Biochemist: The target is the energy transducer TonB from a Bacteroidia bacterium.

Target sequence: MKRLSFILLLIGFSLSVHAQDETTEGIVYRIAEVNPAFPGGEGALANFLRENIEYPAFSREEDIEGEVFVQFVVNSDGRISNIELLKGIGGGCDEEAMRVVGIMPDWIPGENNGVLVNVYFVLPINFRLY

Starting binder: QKPPINGGALNEEELIPLLADVLIDRIYKAAKKLGISSEEIIKELKEIAENGDDVDAKIHKYILKQMKKEGVTDFNEFVKKLNQ

Structure prediction before any mutation:
Amino acid sequence: MKRLSFILLLIGFSLSVHAQDETTEGIVYRIAEVNPAFPGGEGALANFLRENIEYPAFSREEDIEGEVFVQFVVNSDGRISNIELLKGIGGGCDEEAMRVVGIMPDWIPGENNGVLVNVYFVLPINFRLY
Amino acid sequence: QKPPINGGALNEEELIPLLADVLIDRIYKAAKKLGISSEEIIKELKEIAENGDDVDAKIHKYILKQMKKEGVTDFNEFVKKLNQ
Repeated sequence: MKRLSFILLLIGFSLSVHAQDETTEGIVYRIAEVNPAFPGGEGALANFLRENIEYPAFSREEDIEGEVFVQFVVNSDGRISNIELLKGIGGGCDEEAMRVVGIMPDWIPGENNGVLVNVYFVLPINFRLY
Repeated sequence: QKPPINGGALNEEELIPLLADVLIDRIYKAAKKLGISSEEIIKELKEIAENGDDVDAKIHKYILKQMKKEGVTDFNEFVKKLNQ
């Protein structure tokens, strides 16, 4: 019985180069030579998050703070797909982080050898009450 | 006043520990559901650490290193220590 092969299947994010992502056609790289980028760069990304994040009332009342890590695929055409919560803090922050990623504009795709490729992006979103 | 919301990219050095934490949790939950032993888990961690793709190998090596740092050879005991 090949239980160990099943574990590898369940932890697919570690083997994403060999496992096709159901919403992305082709290989999805975890690291690219040129990283994908939010249009306008990191400053524009920070402004977008600041303007669109709504701190959940429950989290504000319970003083819940921390980083939420959201993973998604930046496709070779710039489209965002496969939005997944990697690590959360609860209190509604996880859902809010996912929502804001879901309303982002298309990103600038990553590149390998001058070719646009599908790349995972891990976005830390920091929820602070100050 | 309010600290800015951080939206910057993570480099590989930051990604490895994060992805390791995610992987540990997913392995633990899957193994518990499927009755997979710590010995089987450790064997696979070592296999991928030695033979996996670059990033994958680094993540699995990181997990084994953390187990060694904690002085545990059993995966379930490792997870318990992380949750304390």

Structural biologist: The structures and outcomes here are all computed predictions, not measurements.

Biochemist: What does E to M at position 40 do? That glutamate, in the binder's second helix, only grazes target R3.

Structural biologist: The mutant ranks about the same, so we keep the starting design. The pose shifts, trading some contacts for others, and the methionine merely brushes target L4 and I7.

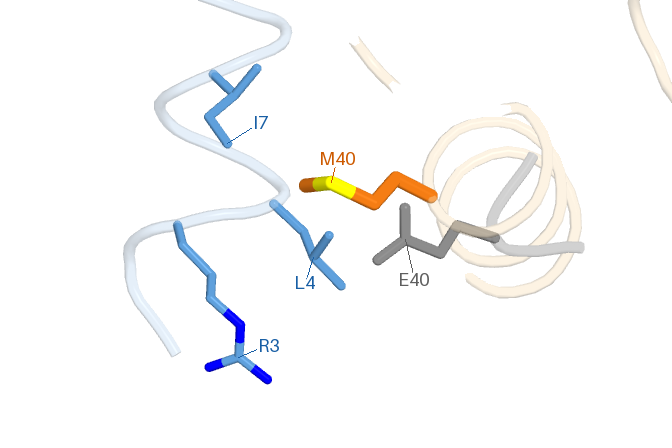
E to M at position 40 near target R3, L4 and I7, with the old side chain gray, the new one orange and target residues blue. In every panel, a dashed line is a polar contact in that particular model; the text goes by what most predictions agree on, which may be fewer bonds.

Biochemist: Take P to T at position 4 with L to I at position 18. The strand proline barely reaches target R50, while the first-helix leucine rests on target F69 and K87.

Structural biologist: The pair ranks higher and becomes the working design. T4 forms a backbone-to-backbone hydrogen bond with target R128, and I18 keeps the F69 contact. Proline lacks a backbone NH, so replacing it may improve strand pairing, though neither mutation is tested alone.

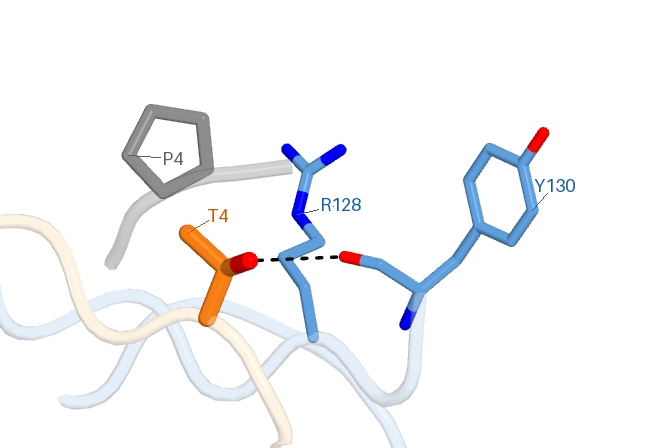
P to T at position 4 by target R128 and Y130, with the old binder overlaid on the new pose.

Biochemist: And I to M at position 27, where the first helix skims target I11?

Structural biologist: The ranking hardly moves, so we keep isoleucine. Methionine does settle against I11, but binder V22 loses target K87, perhaps offsetting the gain.

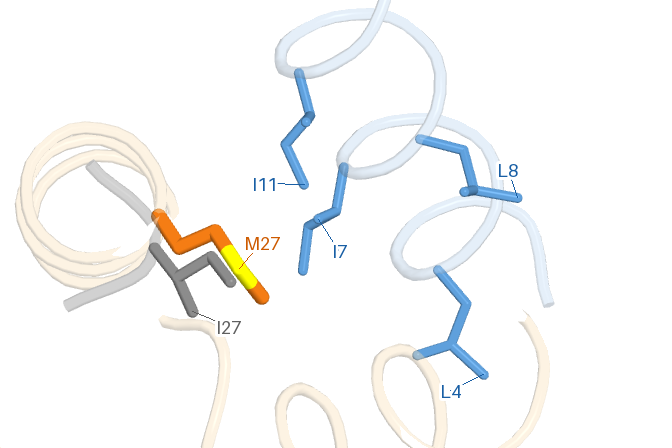
I to M at position 27 with target L4, I7, L8 and I11.

Biochemist: What about L to K at position 10? This loop leucine lies against target F69 and P124.

Structural biologist: The calculation disfavors it, and leucine stays. The mutant has no reliable pose. Putting a charge against that nonpolar patch is probably costly.

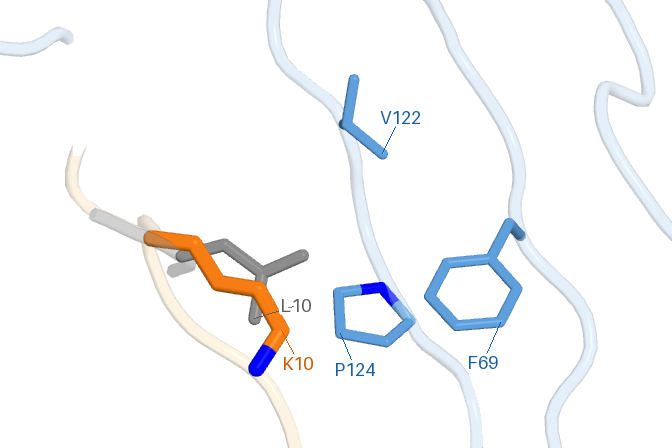
L to K at position 10 with target F69, V122 and P124.

Biochemist: Next door is A to Y at position 9. The alanine touches target F121.

Structural biologist: That is expected to help, and it joins the working design. Tyrosine packs against target E42, L45 and F121, hydrogen-bonds to the backbone of F38, and uses its own backbone to bond with E42. The ring seems to fill space that alanine leaves empty, while offering a hydroxyl to a polar partner.

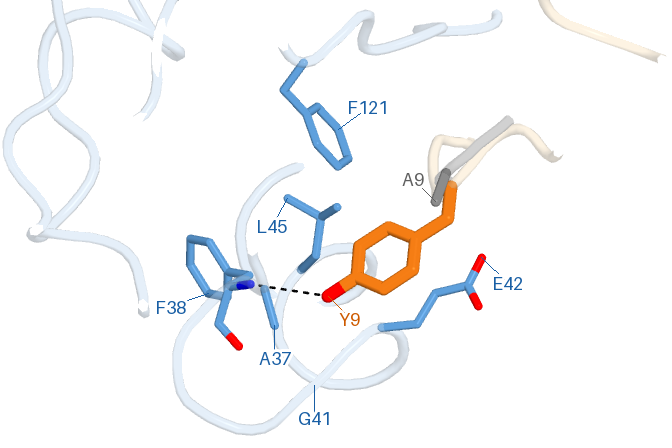
A to Y at position 9 among target F38, E42, L45 and F121.

Biochemist: How does R to E at position 26 fare? The arginine, in the first helix, contacts target S14 and forms a salt bridge with target E84.

Structural biologist: It ranks lower, so arginine remains. Glutamate pairs with target R30 instead, and binder L10 loses target F69. The new salt bridge apparently cannot make up for the old one, and E84 would tend to repel an acid.

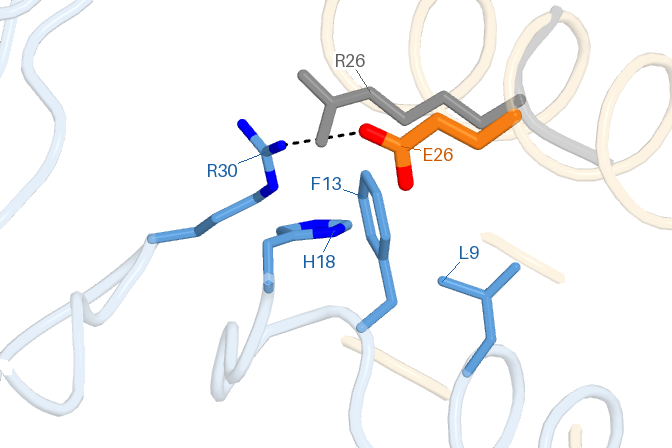
R to E at position 26 near target F13 and R30, with the old binder overlaid on the new pose.

Biochemist: Consider I to M at position 36, a loop residue leaning on target F6.

Structural biologist: It makes little difference and is not kept. Methionine finds no lasting partner, which suggests the F6 contact contributes little.

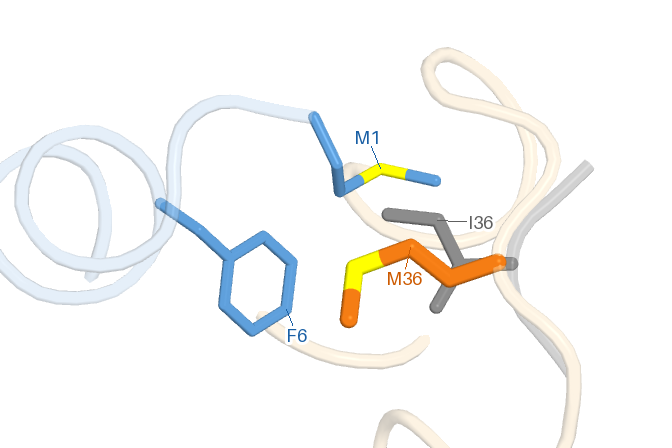
I to M at position 36 near target M1 and F6.

Biochemist: Then N to L at position 6, in the binder's strand, where the backbone pairs with that of target N126?

Structural biologist: This one is expected to hurt, so asparagine stays. The backbone bond survives, while binder I5 loses target R50 and binder A30 loses target L10. Those small changes offer no clear explanation.

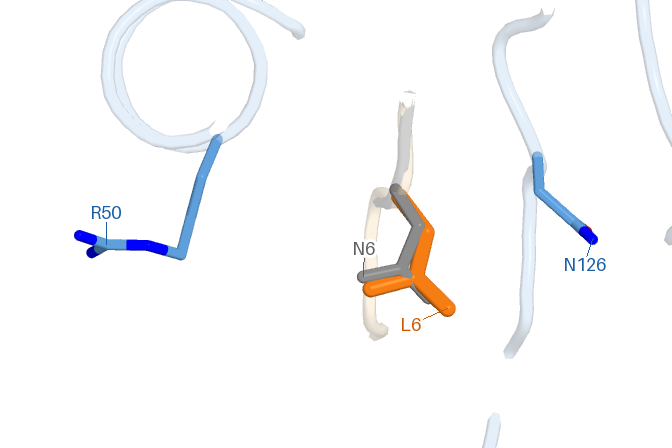
N to L at position 6 with target R50 and N126.

Biochemist: What of R to L at position 26, again replacing the partner of target S14 and E84?

Structural biologist: The mutant ranks lower and is set aside. Leucine packs against target F13, but nonpolar contact there seems a poor exchange for the salt bridge.

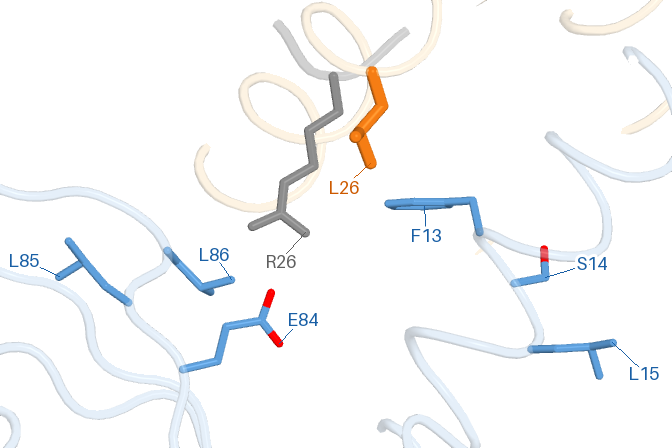
R to L at position 26 with target F13, S14 and E84.

Biochemist: In the second helix, what comes of I to V at position 48? The isoleucine touches target I7.

Structural biologist: The ranking is essentially level, and the working design stands. The shorter valine has no steady hold on the target, so that contact looks dispensable.

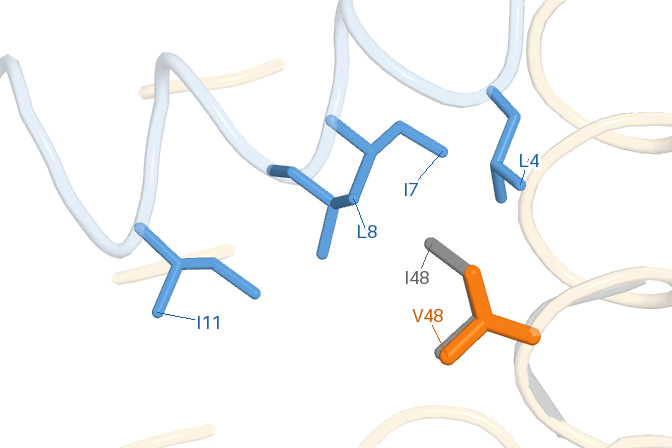
I to V at position 48 near target L4, I7, L8 and I11.

Biochemist: Suppose we take R to F at position 26, putting a ring where arginine meets target S14 and E84.

Structural biologist: It is disfavored, and we retain arginine. Like leucine, phenylalanine lies against target F13 and cannot pair with E84, which again points to the missing positive charge.

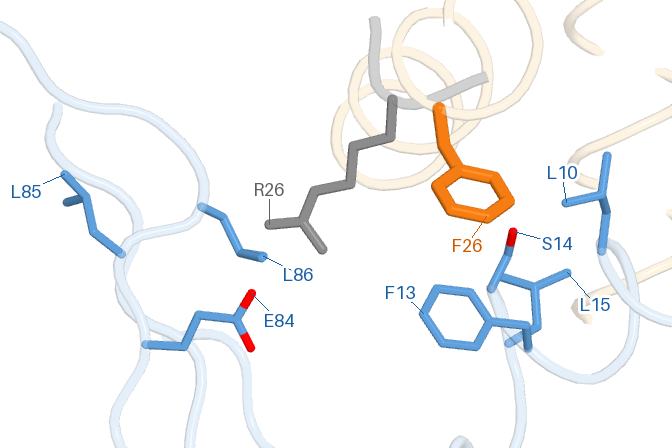
R to F at position 26 with target F13, S14 and E84.

Biochemist: And N to E at position 51, a loop residue with no regular target partner?

Structural biologist: The calculation is indifferent, so we leave it out. Glutamate finds no partner either, and its charge presumably faces solvent.

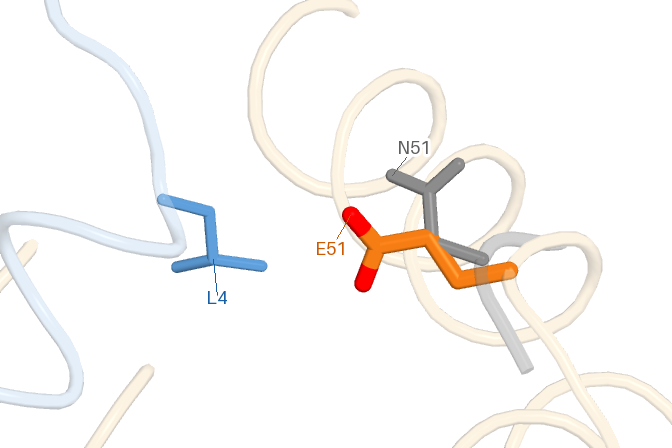
N to E at position 51, shown with target L4.

Biochemist: What happens with I to F at position 48, the residue resting on target I7?

Structural biologist: It ranks about level and is not adopted. Despite its size, phenylalanine makes no persistent contact, so extra bulk appears to add nothing here.

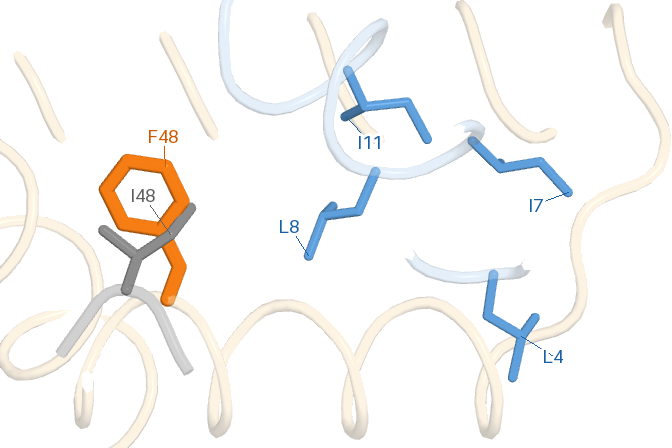
I to F at position 48 near target L4, I7, L8 and I11.

Biochemist: Now combine R to Y at position 26 with I to M at position 48. The old residues contact target S14 and E84, and target I7, respectively.

Structural biologist: Together they rank lower, and neither is kept. Tyrosine only grazes E84, and methionine has no stable contact. Given the earlier mutants at both positions, losing arginine is the likelier cause, though this pair cannot prove it.

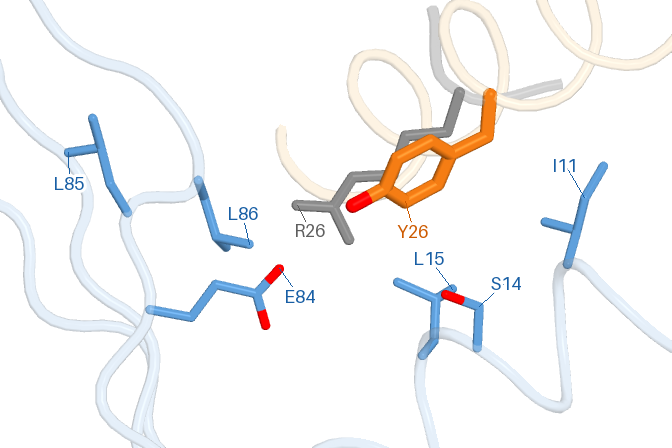
R to Y at position 26 with target S14, E84 and L86.

Biochemist: How about L to F at position 10 plus L to D at position 19? The loop leucine covers target F69, V122 and P124, and the first-helix leucine lies along target R30.

Structural biologist: The mutant ranks far lower, so both leucines stay. No trustworthy pose emerges. The ring may fit the patch poorly, or aspartate may sacrifice packing and helix stability, but the effects cannot be separated.

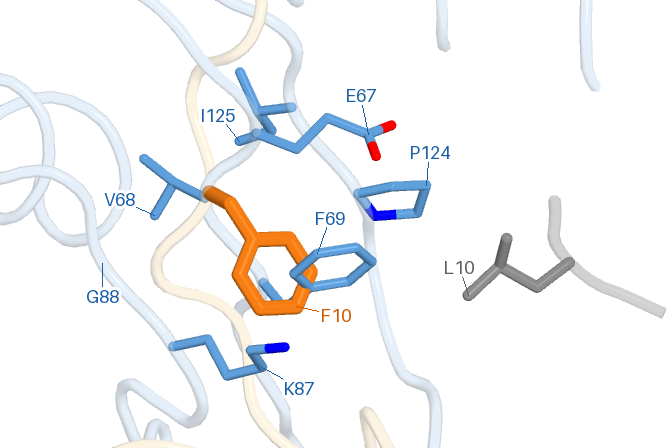
L to F at position 10 near target F69 and P124, with the mutant overlaid on the earlier design's pose.

Biochemist: What about E to W at position 44? This second-helix glutamate touches target R3, L4 and I7 and hydrogen-bonds to the L4 backbone.

Structural biologist: There is no appreciable change in rank, and glutamate remains. Tryptophan rests on target L10 instead, apparently an even trade.

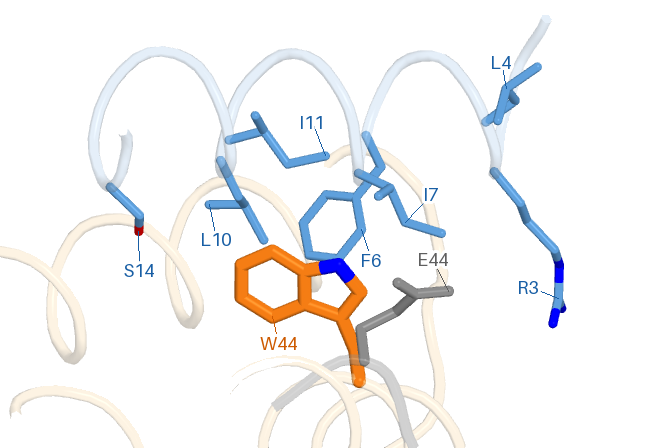
E to W at position 44 with target R3, L4, I7 and L10.

Biochemist: At the binder's N terminus, take Q to R at position 1. The glutamine sits against target Y130.

Structural biologist: The calculation favors it, and it enters the working design. Arginine forms salt bridges with target D63 and E65, hydrogen-bonds to the L129 backbone, and packs against L129 and Y130. Binder K2 also gains backbone pairing with Y130. The long, positive side chain probably fastens the end of the strand to that acidic patch.

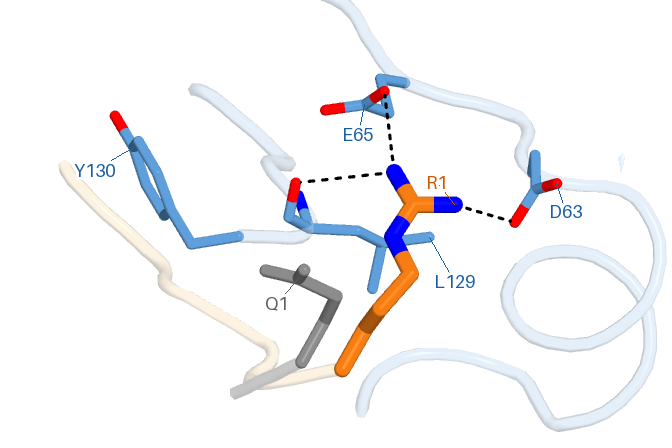
Q to R at position 1 with target D63, E65, L129 and Y130.

Biochemist: And G to Y at position 8 with Y to S at position 9? The loop glycine lightly touches target E42, L45, F121, L123 and P124. The tyrosine bonds with target F38 and E42 and packs against E42, L45 and F121.

Structural biologist: That is expected to hurt badly, so both are dropped. Y8 only brushes target V122, L123 and P124, while S9 retains just F121. The ring evidently cannot do the same job from the neighboring position, and losing glycine may also strain the loop.

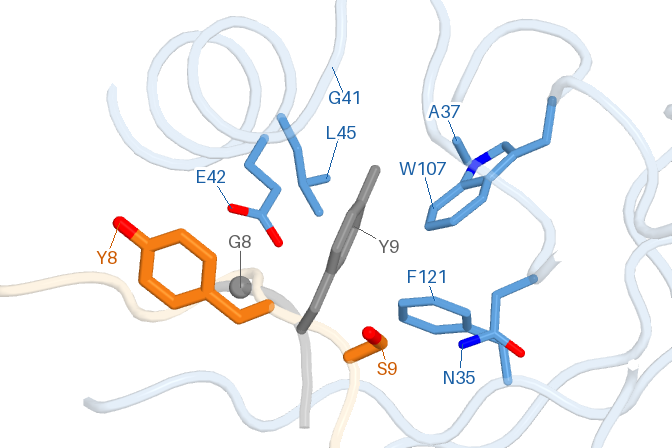
Y to S at position 9 and G to Y at position 8 near target E42, L45 and F121.

Biochemist: What follows from R to N at position 1 with E to V at position 47? The arginine engages target D63, E65, L129 and Y130, whereas the second-helix glutamate has no steady contact.

Structural biologist: The pair ranks lower, leaving the working design as it is. Asparagine keeps only Y130, binder K2 loses its backbone pairing, and valine finds no partner. The lost salt bridges are the likely reason, though the valine could contribute.

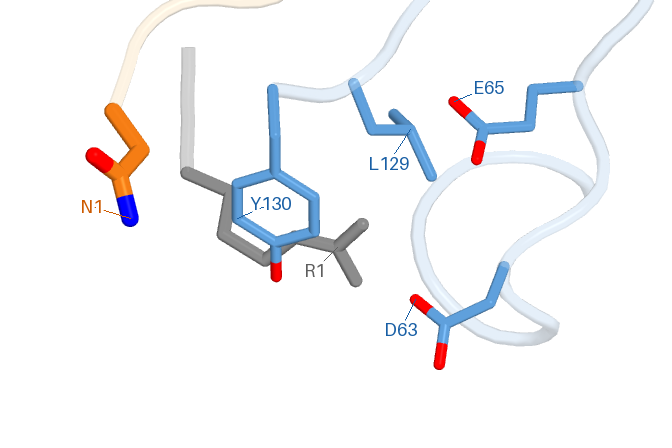
R to N at position 1 with target D63, E65, L129 and Y130.

Biochemist: Which design comes out best overall?

Structural biologist: The one carrying Q to R at position 1, P to T at position 4, A to Y at position 9 and L to I at position 18. It ranks far higher than the start, and its interface is predicted with confidence.

Final binder: RKPTINGGYLNEEELIPILADVLIDRIYKAAKKLGISSEEIIKELKEIAENGDDVDAKIHKYILKQMKKEGVTDFNEFVKKLNQ

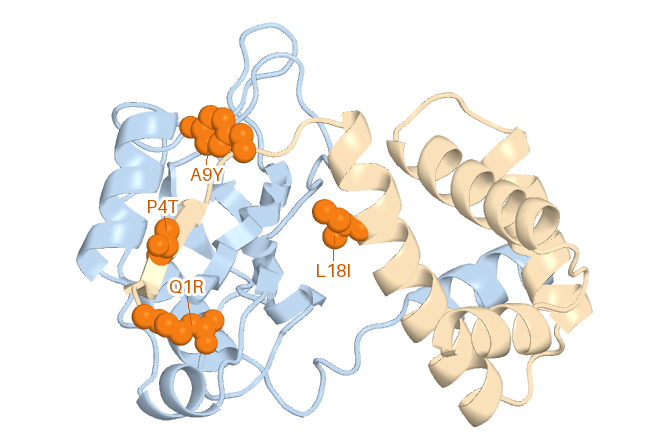
The final complex, with the target pale blue, the binder pale orange and side chains that differ from the start as orange spheres.

Biochemist: So what does this target want from a binder?

Structural biologist: The predictions favor a strand whose backbone, at binder positions 2, 4 and 6, pairs with target Y130, R128 and N126, with binder I5 packed against target L49, I53 and F127. They favor arginine at position 1 for target D63 and E65, and at position 26 for target E84. In the loop, they prefer tyrosine at position 9, reaching target F38, E42, L45 and F121, and leucine at position 10 on target F69, V122 and P124. Binder L15, I18, L19 and V22 add packing from the first helix, and D21 pairs with target K87.

The calculations argue against replacing either arginine, putting lysine at position 10 or leucine at position 6, and shifting the tyrosine to position 8. The substitutions tried alone at positions 27, 36, 40, 44, 48 and 51, mostly facing the target's N-terminal segment, bring no predicted gain.